# Fitting a Nanobody to Thioredoxin

The binder covers a surface of loops and neighboring helices on thioredoxin from Loigolactobacillus. This surface includes an exposed tryptophan, an acidic patch and stretches of accessible backbone. The binder is a 121-residue nanobody with three binding loops, CDR1 to CDR3.

Target sequence: MAVNSKATNFFSLIQQEWVLVDFWAAWCTPCQKTTPILLACEKEIPAVHVVRVNVDEEPTIAEKCQVQGLPTLMIFHNGKPVRRVAGYQPKERVRAALADLNVF

Starting binder sequence: QVQLVESGGALVQPGGSLRLSCAASGFTQSILYSRWYRQAPGKEREWVAGINLRDNSKKYEDSVKGRFTISRDDARNTVYLQMNSLKPEDTAVYYCAKFVLISASFIKRYWGQGTQVTVSS

Folding the sequences together gives this model.
Amino acid sequence: MAVNSKATNFFSLIQQEWVLVDFWAAWCTPCQKTTPILLACEKEIPAVHVVRVNVDEEPTIAEKCQVQGLPTLMIFHNGKPVRRVAGYQPKERVRAALADLNVF
Amino acid sequence: QVQLVESGGALVQPGGSLRLSCAASGFTQSILYSRWYRQAPGKEREWVAGINLRDNSKKYEDSVKGRFTISRDDARNTVYLQMNSLKPEDTAVYYCAKFVLISASFIKRYWGQGTQVTVSS
């Protein structure tokens, strides 16, 4: 199950080698479709860790990451942001982005 | 052209009250969520209160619970923040944000220009 981040642990969680950060909110209808896709990627690709950030609960994290809309997927490599994907994407598009980055 | 205009900021004494307004115009797509933020000098912007416009549920930052109330007037396309029992630490520029479903796959956040609230004796 993906880890829900708080302000106190977000920056340590993104230090793992490959982290998919899911920015979401309960009122965000397209976010509901994103979560199962990211959990499937985490299950299928052992190097991947999913971190979820609720922008209502953690607005400072969302602002520091310059999140302009929802859903937003950010891919971190060893704590460094390397890719940002705005809006819902089907699983094959998420997997393609990871393959392009040589995650698997 | 879409526009969010905050108003109602003023200088007030501690213990006083203000009502902020956020009027929206030019939006043709569904506005799903409205949120108030504030930014004190030298500090990062922080959230204050939010309202889900689909189910009317509301959330408040802990330091304003019981003192601030968010509400809506759909006929005027306006969201309000009623601020009671104001303290000097409430001094900030208050910003309105709205989250708009611009496609089936993406919700975009729009900002207003901000309105200054100063609580000082």
């Amino acid at each position: 199950m993906a880890v829900n981040s708080k302000a106190t642990n977000f920056f340590s969680l993104i230090q793992q080698e490959w982290v998919l950060v899911d920015f979401w909110a309960a009122w965000c209808t397209p976010c509901q479709k994103t979560t199962p896709i990211l959990l499937a990627c985490e299950k299928e690709i052992p190097a991947v860790h999913v971190v979820r950030v609720n922008v209502d609960e953690e607005p400072t994290i969302a602002e520091k990451c310059q999140v302009q809309g929802l859903p937003t997927l950010m891919i971190f490599h060893n704590g460094k942001p390397v890719r940002r994907v705005a809006g819902y994407q089907p699983k094959e598009r998420v997997r393609a982005a990871l393959a392009d980055l040589n995650v698997f | 052209q879409v526009q969010l205009v905050e108003s109602g900021g003023a200088l007030v004494q501690p213990g006083g009250s203000l009502r902020l307004s956020c009027a929206a115009s030019g939006f043709t797509q569904s506005i799903l969520y409205s949120r108030w933020y504030r930014q004190a000098p030298g500090k990062e912007r922080e959230w204050v209160a939010g309202i889900n416009l689909r189910d009317n549920s509301k959330k408040y930052e802990d330091s304003v619970k019981g003192r601030f109330t968010i509400s809506r007037d759909d006929a005027r396309n306006t969201v309000y923040l009623q601020m009671n029992s104001l303290k000097p630490e409430d001094t900030a520029v208050y910003y309105c944000a709205k989250f708009v479903l611009i496609s089936a796959s993406f919700i975009k956040r729009y900002w207003g220009q901000g309105t200054q609230v100063t609580v000082s004796s």

Residues are numbered sequentially along each chain, without an antibody numbering scheme. All structures and binding effects here are model predictions, so experiments might show something different.

At the start, the binder's Tyr33, Phe99 and Ile107 gather around target Trp27, while its Arg35 and Lys59 form salt bridges with target Asp56 and Glu57, respectively. The CDR3 backbone hydrogen-bonds to the target backbone at Gln68, Leu70 and Tyr88. Each step makes one substitution in the binder, starting from the best design so far, and is judged against that design.

## CDR3 against the target's loops

Problem 1. Does F106R improve recognition of the target?

Solution. No, predicted recognition worsens greatly. Binder Phe106 rests against target Gly69, Leu70, Ala86 and Gly87, whereas the arginine variant cannot be placed reliably. A charged side chain probably suits this largely nonpolar patch poorly, and Phe106 stays.

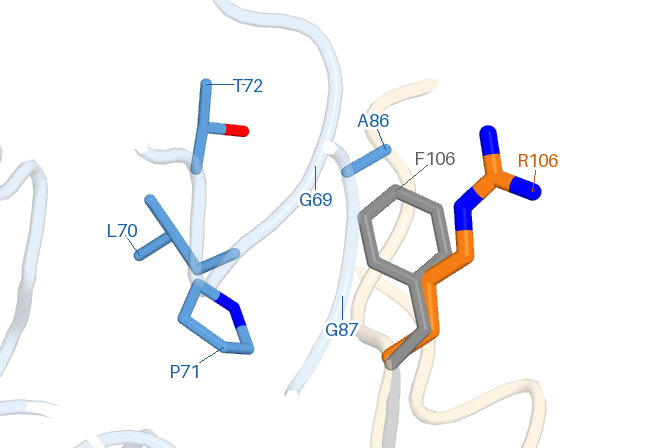
F106R, with the old side chain in gray, the new one in orange, and target residues including Leu70 and Ala86 in blue. Dashes in these pictures mark polar contacts in a single prediction; the text goes by what most predictions agree on, which may be fewer bonds.

Problem 2. Would the F106I variant bind more weakly than the best design so far, or more strongly?

Solution. More weakly, by prediction, so it is set aside. No dependable binding arrangement emerges. Isoleucine is hydrophobic, but its shorter, branched shape may not cover target Gly69 and Gly87 as a flat ring does.

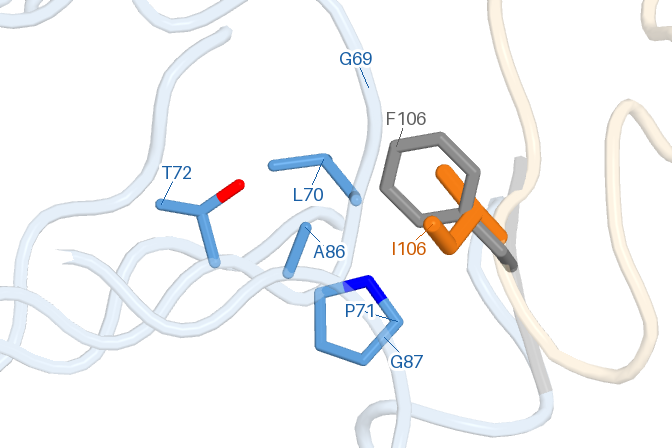
F106I beside target Gly69, Leu70, Ala86 and Gly87.

Problem 3. What is the impact of I107P on binding strength?

Solution. Predicted binding strength falls sharply, and Ile107 stays. This binder residue contacts target Trp27 and Cys28 and shares a backbone hydrogen bond with Leu70. The variant's placement is uncertain, but proline lacks an amide hydrogen and constrains the chain, which could spoil that backbone pairing.

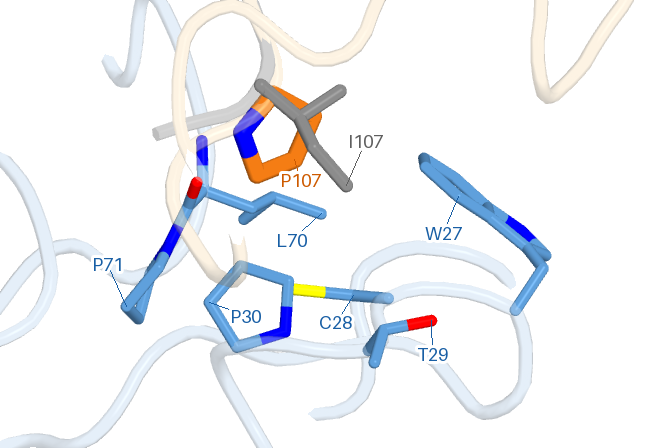
I107P laid onto the earlier design's pose, near target Trp27, Cys28 and Leu70.

Problem 4. If the A104D variant were built, would it beat the best design so far?

Solution. Most likely yes, according to the prediction, and A104D is carried forward. Binder Ala104 only grazes target Pro30, while aspartate also brushes Lys33. Attraction between opposite charges may help, although no salt bridge appears.

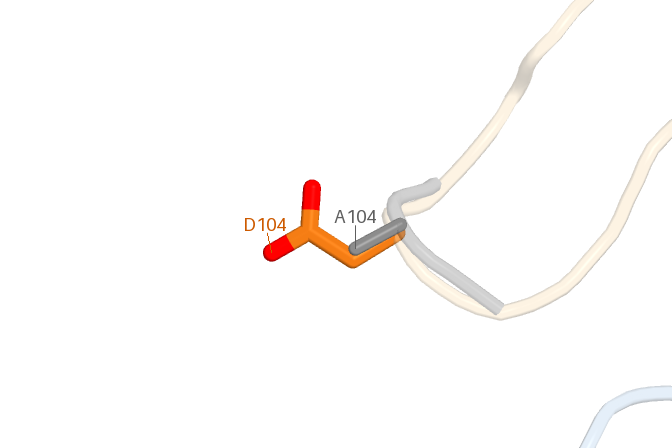
A104D, with no target residue close enough to be drawn.

Problem 5. Would K108T disrupt binding to the target?

Solution. No, modelled binding looks undisturbed. Lysine and threonine both make only glancing contact with target Gln68 and Gly69, suggesting that length and charge matter little here. With nothing gained, the binder keeps Lys108.

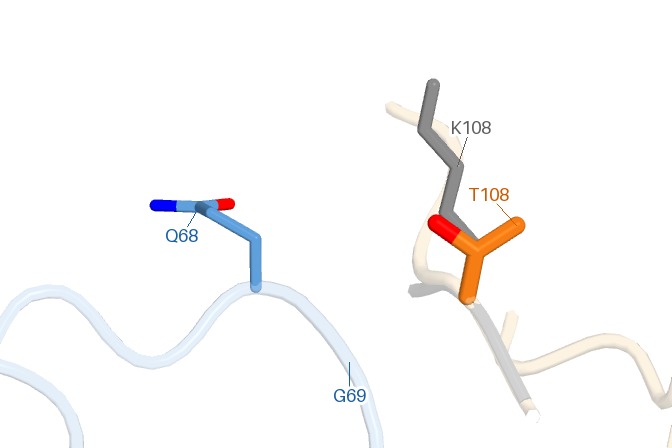
K108T near target Gln68 and Gly69.

Problem 6. Does R109L reduce how well the binder holds onto the target?

Solution. No, the predicted hold becomes firmer, and R109L joins A104D. Binder Arg109 forms a salt bridge with target Glu63 and a hydrogen bond to the Val67 backbone. Leucine gives up both, keeps the backbone bond with target Gln68 and settles against that residue.

Elsewhere, binder Phe99 gains contact with target Leu70, while binder Ser105 stops leaning on target Tyr88. The new packing may outweigh the lost polar bonds, whose value is partly offset by the cost of shedding water.

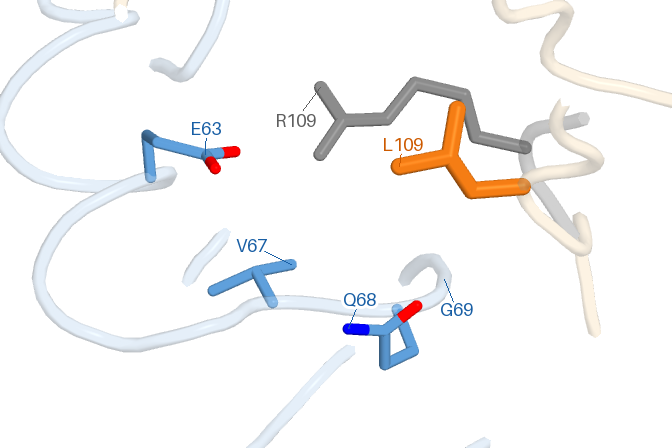
R109L beside target Glu63, Val67 and Gln68.

Problem 7. Does S105Y give better recognition of the target?

Solution. No, predicted recognition is about the same. Tyrosine preserves the backbone hydrogen bond with target Tyr88 and adds packing against it. The extra contact brings no clear benefit, so the binder retains Ser105.

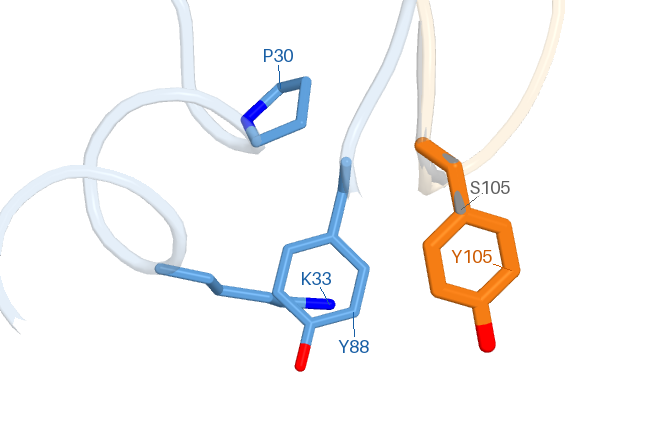
S105Y near target Pro30, Lys33 and Tyr88.

## Around target Trp27 and Leu70

Problem 8. Would the F99L variant be a weaker or a stronger binder than the best design so far?

Solution. Much weaker, the prediction says, and Phe99 stays. This CDR3 ring spans target Trp27 and Leu70, but leucine reaches only Trp27. Binder Leu32 also loses contact with Trp27, and binder Tyr33 loses its packing and hydrogen bond with target Asp56.

New contacts from binder Ser105 to target Tyr88 and from binder Leu109 to target Trp27 do not compensate. The ring seems to support CDR1's contacts as well as its own.

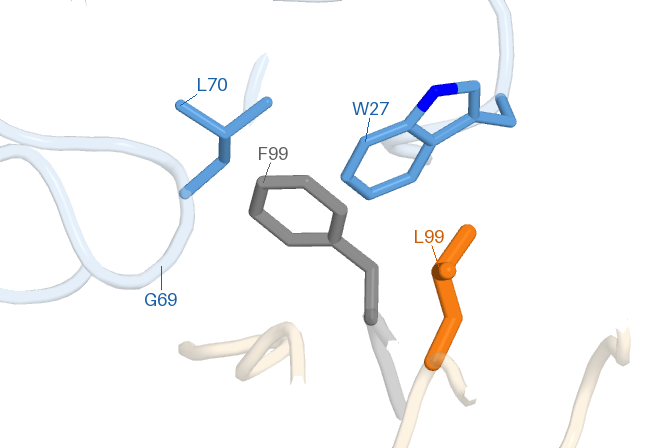
F99L among target Trp27, Gly69 and Leu70.

Problem 9. How does F106Y affect binding strength?

Solution. Computed binding strength is essentially unaffected. Tyrosine covers target Gly69, Leu70, Ala86 and Gly87 just as phenylalanine does. Set beside arginine and isoleucine, this suggests that the aromatic ring is what counts. The binder keeps Phe106.

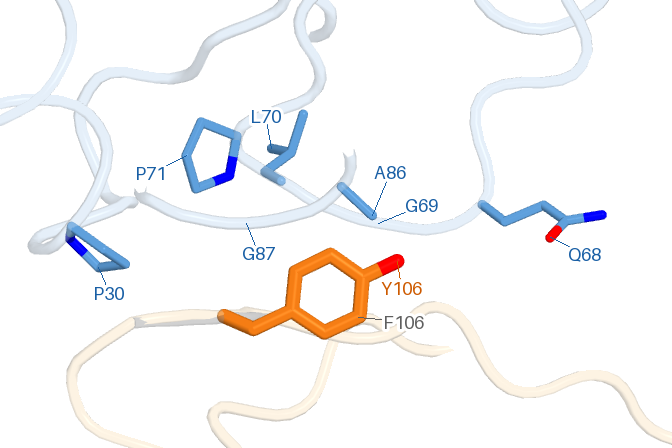
F106Y against target Gly69, Leu70, Ala86 and Gly87.

Problem 10. Would a binder built with Y33S outperform the best design so far?

Solution. Yes, by a large predicted margin, and Y33S is carried forward. In CDR1, Tyr33 lies against target Trp27 and Asp56 and hydrogen-bonds to the latter. Serine keeps only the Trp27 contact.

Packing appears elsewhere, however: binder Arg35 meets target Val55, binder Asn52 meets target Trp27, and binder Phe99 meets target Gly69. Removing the bulky ring plausibly lets the surrounding residues sit closer to the target.

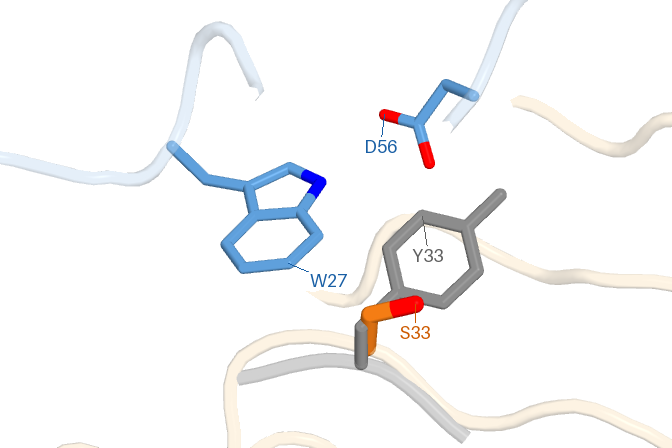
Y33S beside target Trp27 and Asp56.

Problem 11. Would F99I disturb binding?

Solution. Yes, modelled binding is severely disrupted, and Phe99 remains. Isoleucine keeps contact with target Trp27 but loses Gly69 and Leu70, and the binder shifts. Its Leu32 and Ser33 leave Trp27, and its Arg35 loses the hydrogen bond to the target Val55 backbone.

Binder Tyr37 and Glu44 gain hydrogen bonds to target Asp56 and Thr60, and binder Ser105 leans on target Tyr88, without making up the loss. Like leucine, isoleucine appears too small to replace the bridging ring.

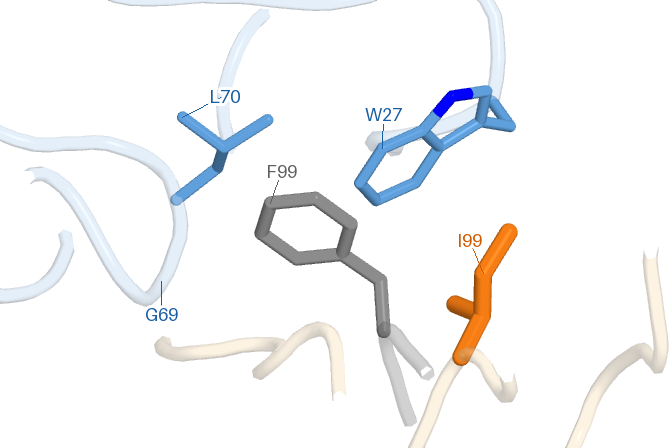
F99I among target Trp27, Gly69 and Leu70.

## Near target Pro30 and Tyr88

Problem 12. Does L101N loosen the binder's hold on the target?

Solution. No, the expected hold is about the same. Leu101 in CDR3 only skims target Pro30, and asparagine makes no lasting target contact, while binder Arg54 gains contact with target Trp27. There is apparently little to lose here, and Leu101 is kept.

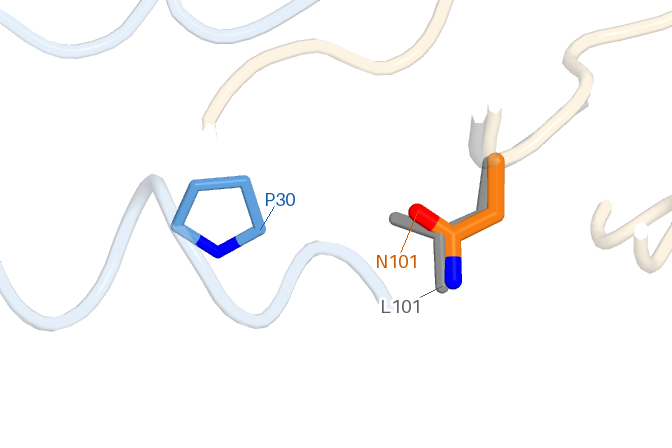
L101N near target Pro30.

Problem 13. Does S105G improve recognition of the target?

Solution. No, computed recognition is unaffected, and the binder keeps Ser105. Glycine makes the same backbone hydrogen bond with target Tyr88. That bond needs no side chain, which probably explains the tolerance.

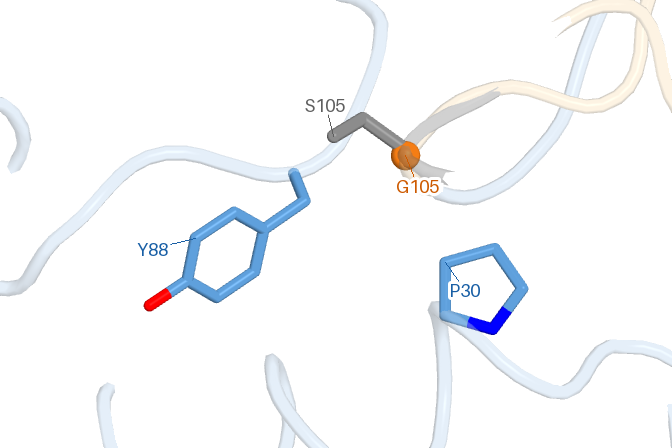
S105G near target Pro30 and Tyr88.

Problem 14. Would the I107A variant bind more weakly or more strongly than the best design so far?

Solution. Probably neither, as the predictions are roughly equal. Alanine loses isoleucine's packing against target Trp27, Cys28 and Pro30 but preserves the backbone bond with Leu70.

Other contacts may compensate: binder Arg54 meets target Trp27, binder Leu101 meets target Pro30, and binder Asp104 gains a backbone hydrogen bond to target Lys33. Ile107 stays, although the contrast with proline suggests that its backbone matters more than its bulk.

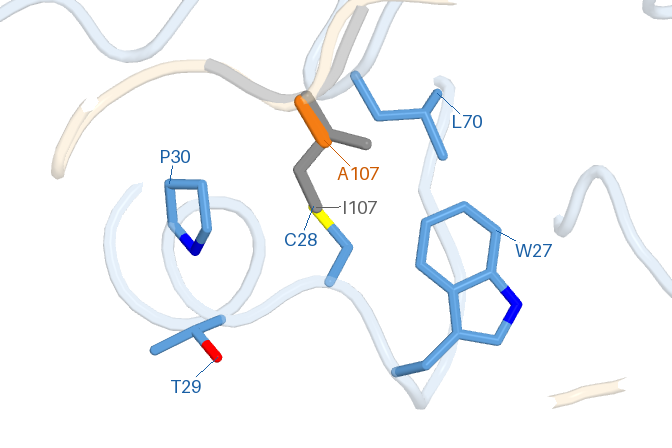
I107A beside target Trp27, Cys28, Pro30 and Leu70.

## CDR2 and CDR3 along the target's Trp27 loop

Problem 15. What does N52D do to binding strength?

Solution. Predicted strength is about unchanged, so Asn52 stays in CDR2. Both side chains lie against target Trp27, but aspartate brings a negative charge close to target Asp56. Any repulsion may be small, or offset by a new contact between binder Arg54 and Trp27.

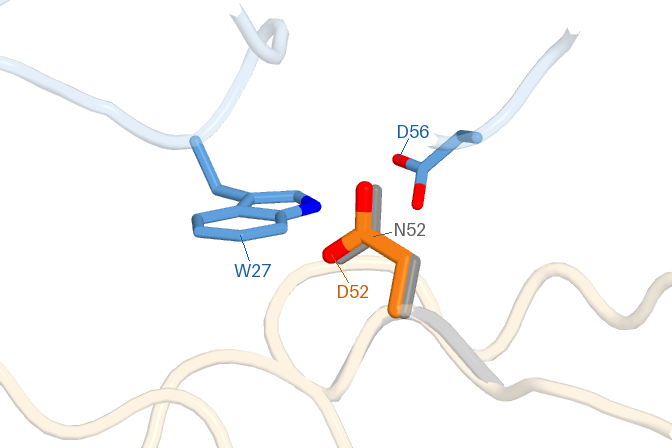
N52D near target Trp27 and Asp56.

Problem 16. If built, would the I107V variant beat the best design so far?

Solution. Probably not; they are predicted to be even. Valine trades contact with target Trp27 for Leu70, keeping Cys28, Pro30 and the backbone bond. As with alanine, binder Leu101 and Asp104 engage target Pro30 and Lys33, perhaps adjusting to the smaller side chain. Ile107 is retained.

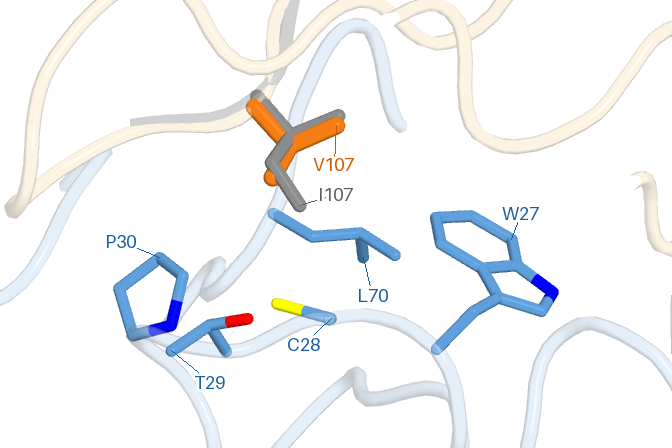
I107V beside target Trp27, Cys28, Pro30 and Leu70.

Problem 17. Would I107L disrupt binding?

Solution. No, binding looks undisturbed in the prediction. Leucine reproduces the contacts with target Trp27, Cys28 and Pro30 and the backbone bond with Leu70, while binder Arg54 and Leu101 add contacts with Trp27 and Pro30. Where the side chain branches seems unimportant, and Ile107 remains.

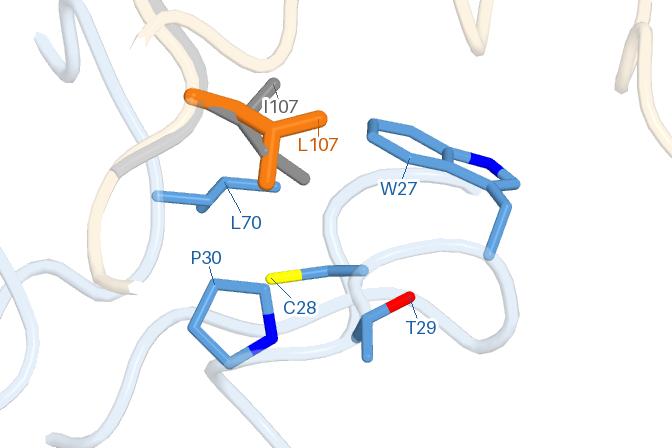
I107L beside target Trp27, Cys28, Pro30 and Leu70.

## The target's Ala86 to Tyr88 segment

Problem 18. Does S105D weaken the binder's grip?

Solution. No, the modelled grip is much the same, and Ser105 stays. Aspartate keeps the backbone bond with target Tyr88, rests against that residue and adds a salt bridge to target Lys33. The contacts alone do not explain why these additions bring no gain.

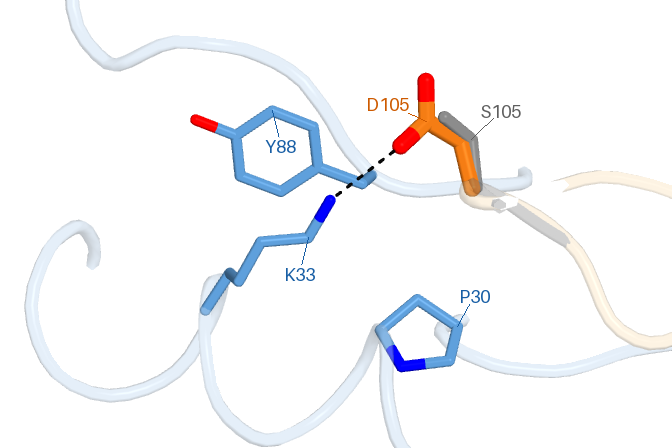
S105D near target Pro30, Lys33 and Tyr88.

Problem 19. With Y33S now in the binder, does F106Y improve recognition?

Solution. No, predicted recognition is again unaffected. Either ring covers target Gly69, Leu70, Ala86 and Gly87, and tyrosine's hydroxyl gains no hydrogen bond to the target. The binder keeps Phe106.

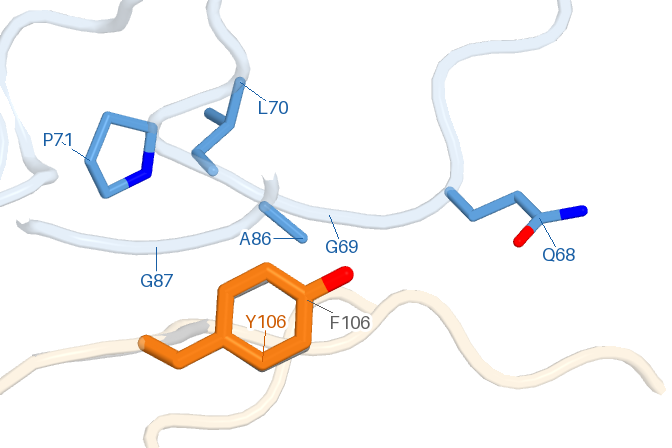
F106Y near target Gln68, Gly69, Leu70, Ala86 and Gly87.

## The whole interface

The best design overall carries Y33S, A104D and R109L. It is predicted to bind far better than the starting design, and its interface is modelled with confidence.

Final binder sequence: QVQLVESGGALVQPGGSLRLSCAASGFTQSILSSRWYRQAPGKEREWVAGINLRDNSKKYEDSVKGRFTISRDDARNTVYLQMNSLKPEDTAVYYCAKFVLISDSFIKLYWGQGTQVTVSS

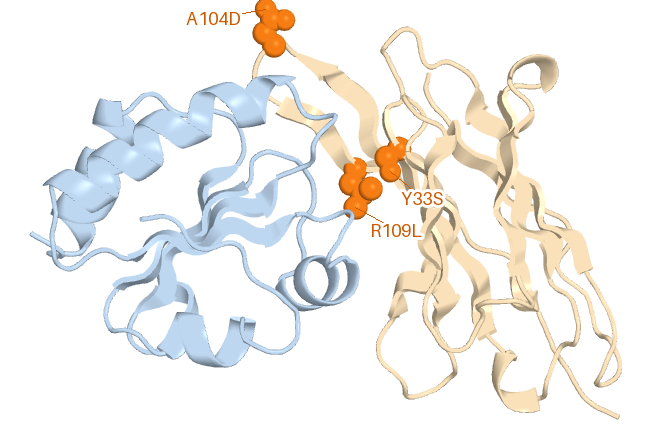
The final complex, with the target in pale blue, the binder in pale orange and the side chains that differ from the start as orange spheres.

The predictions favor two aromatic anchors in CDR3: phenylalanine at 99, bridging target Trp27, Gly69 and Leu70, and phenylalanine or tyrosine at 106. They also favor intact backbone pairing from binder positions 105, 107 and 109 to target Tyr88, Leu70 and Gln68. Position 105 accepts varied side chains, and 107 accepts alanine, valine, leucine or isoleucine.

Around this core, they prefer a small serine to tyrosine at binder position 33, leucine to arginine at 109, and aspartate to alanine at 104. Binder Arg35, Lys59 and Arg45 pair with target Asp56, Glu57 and Glu63, although no step tests them. The substitutions to avoid, by these predictions, are leucine or isoleucine at 99, arginine or isoleucine at 106, and proline at 107.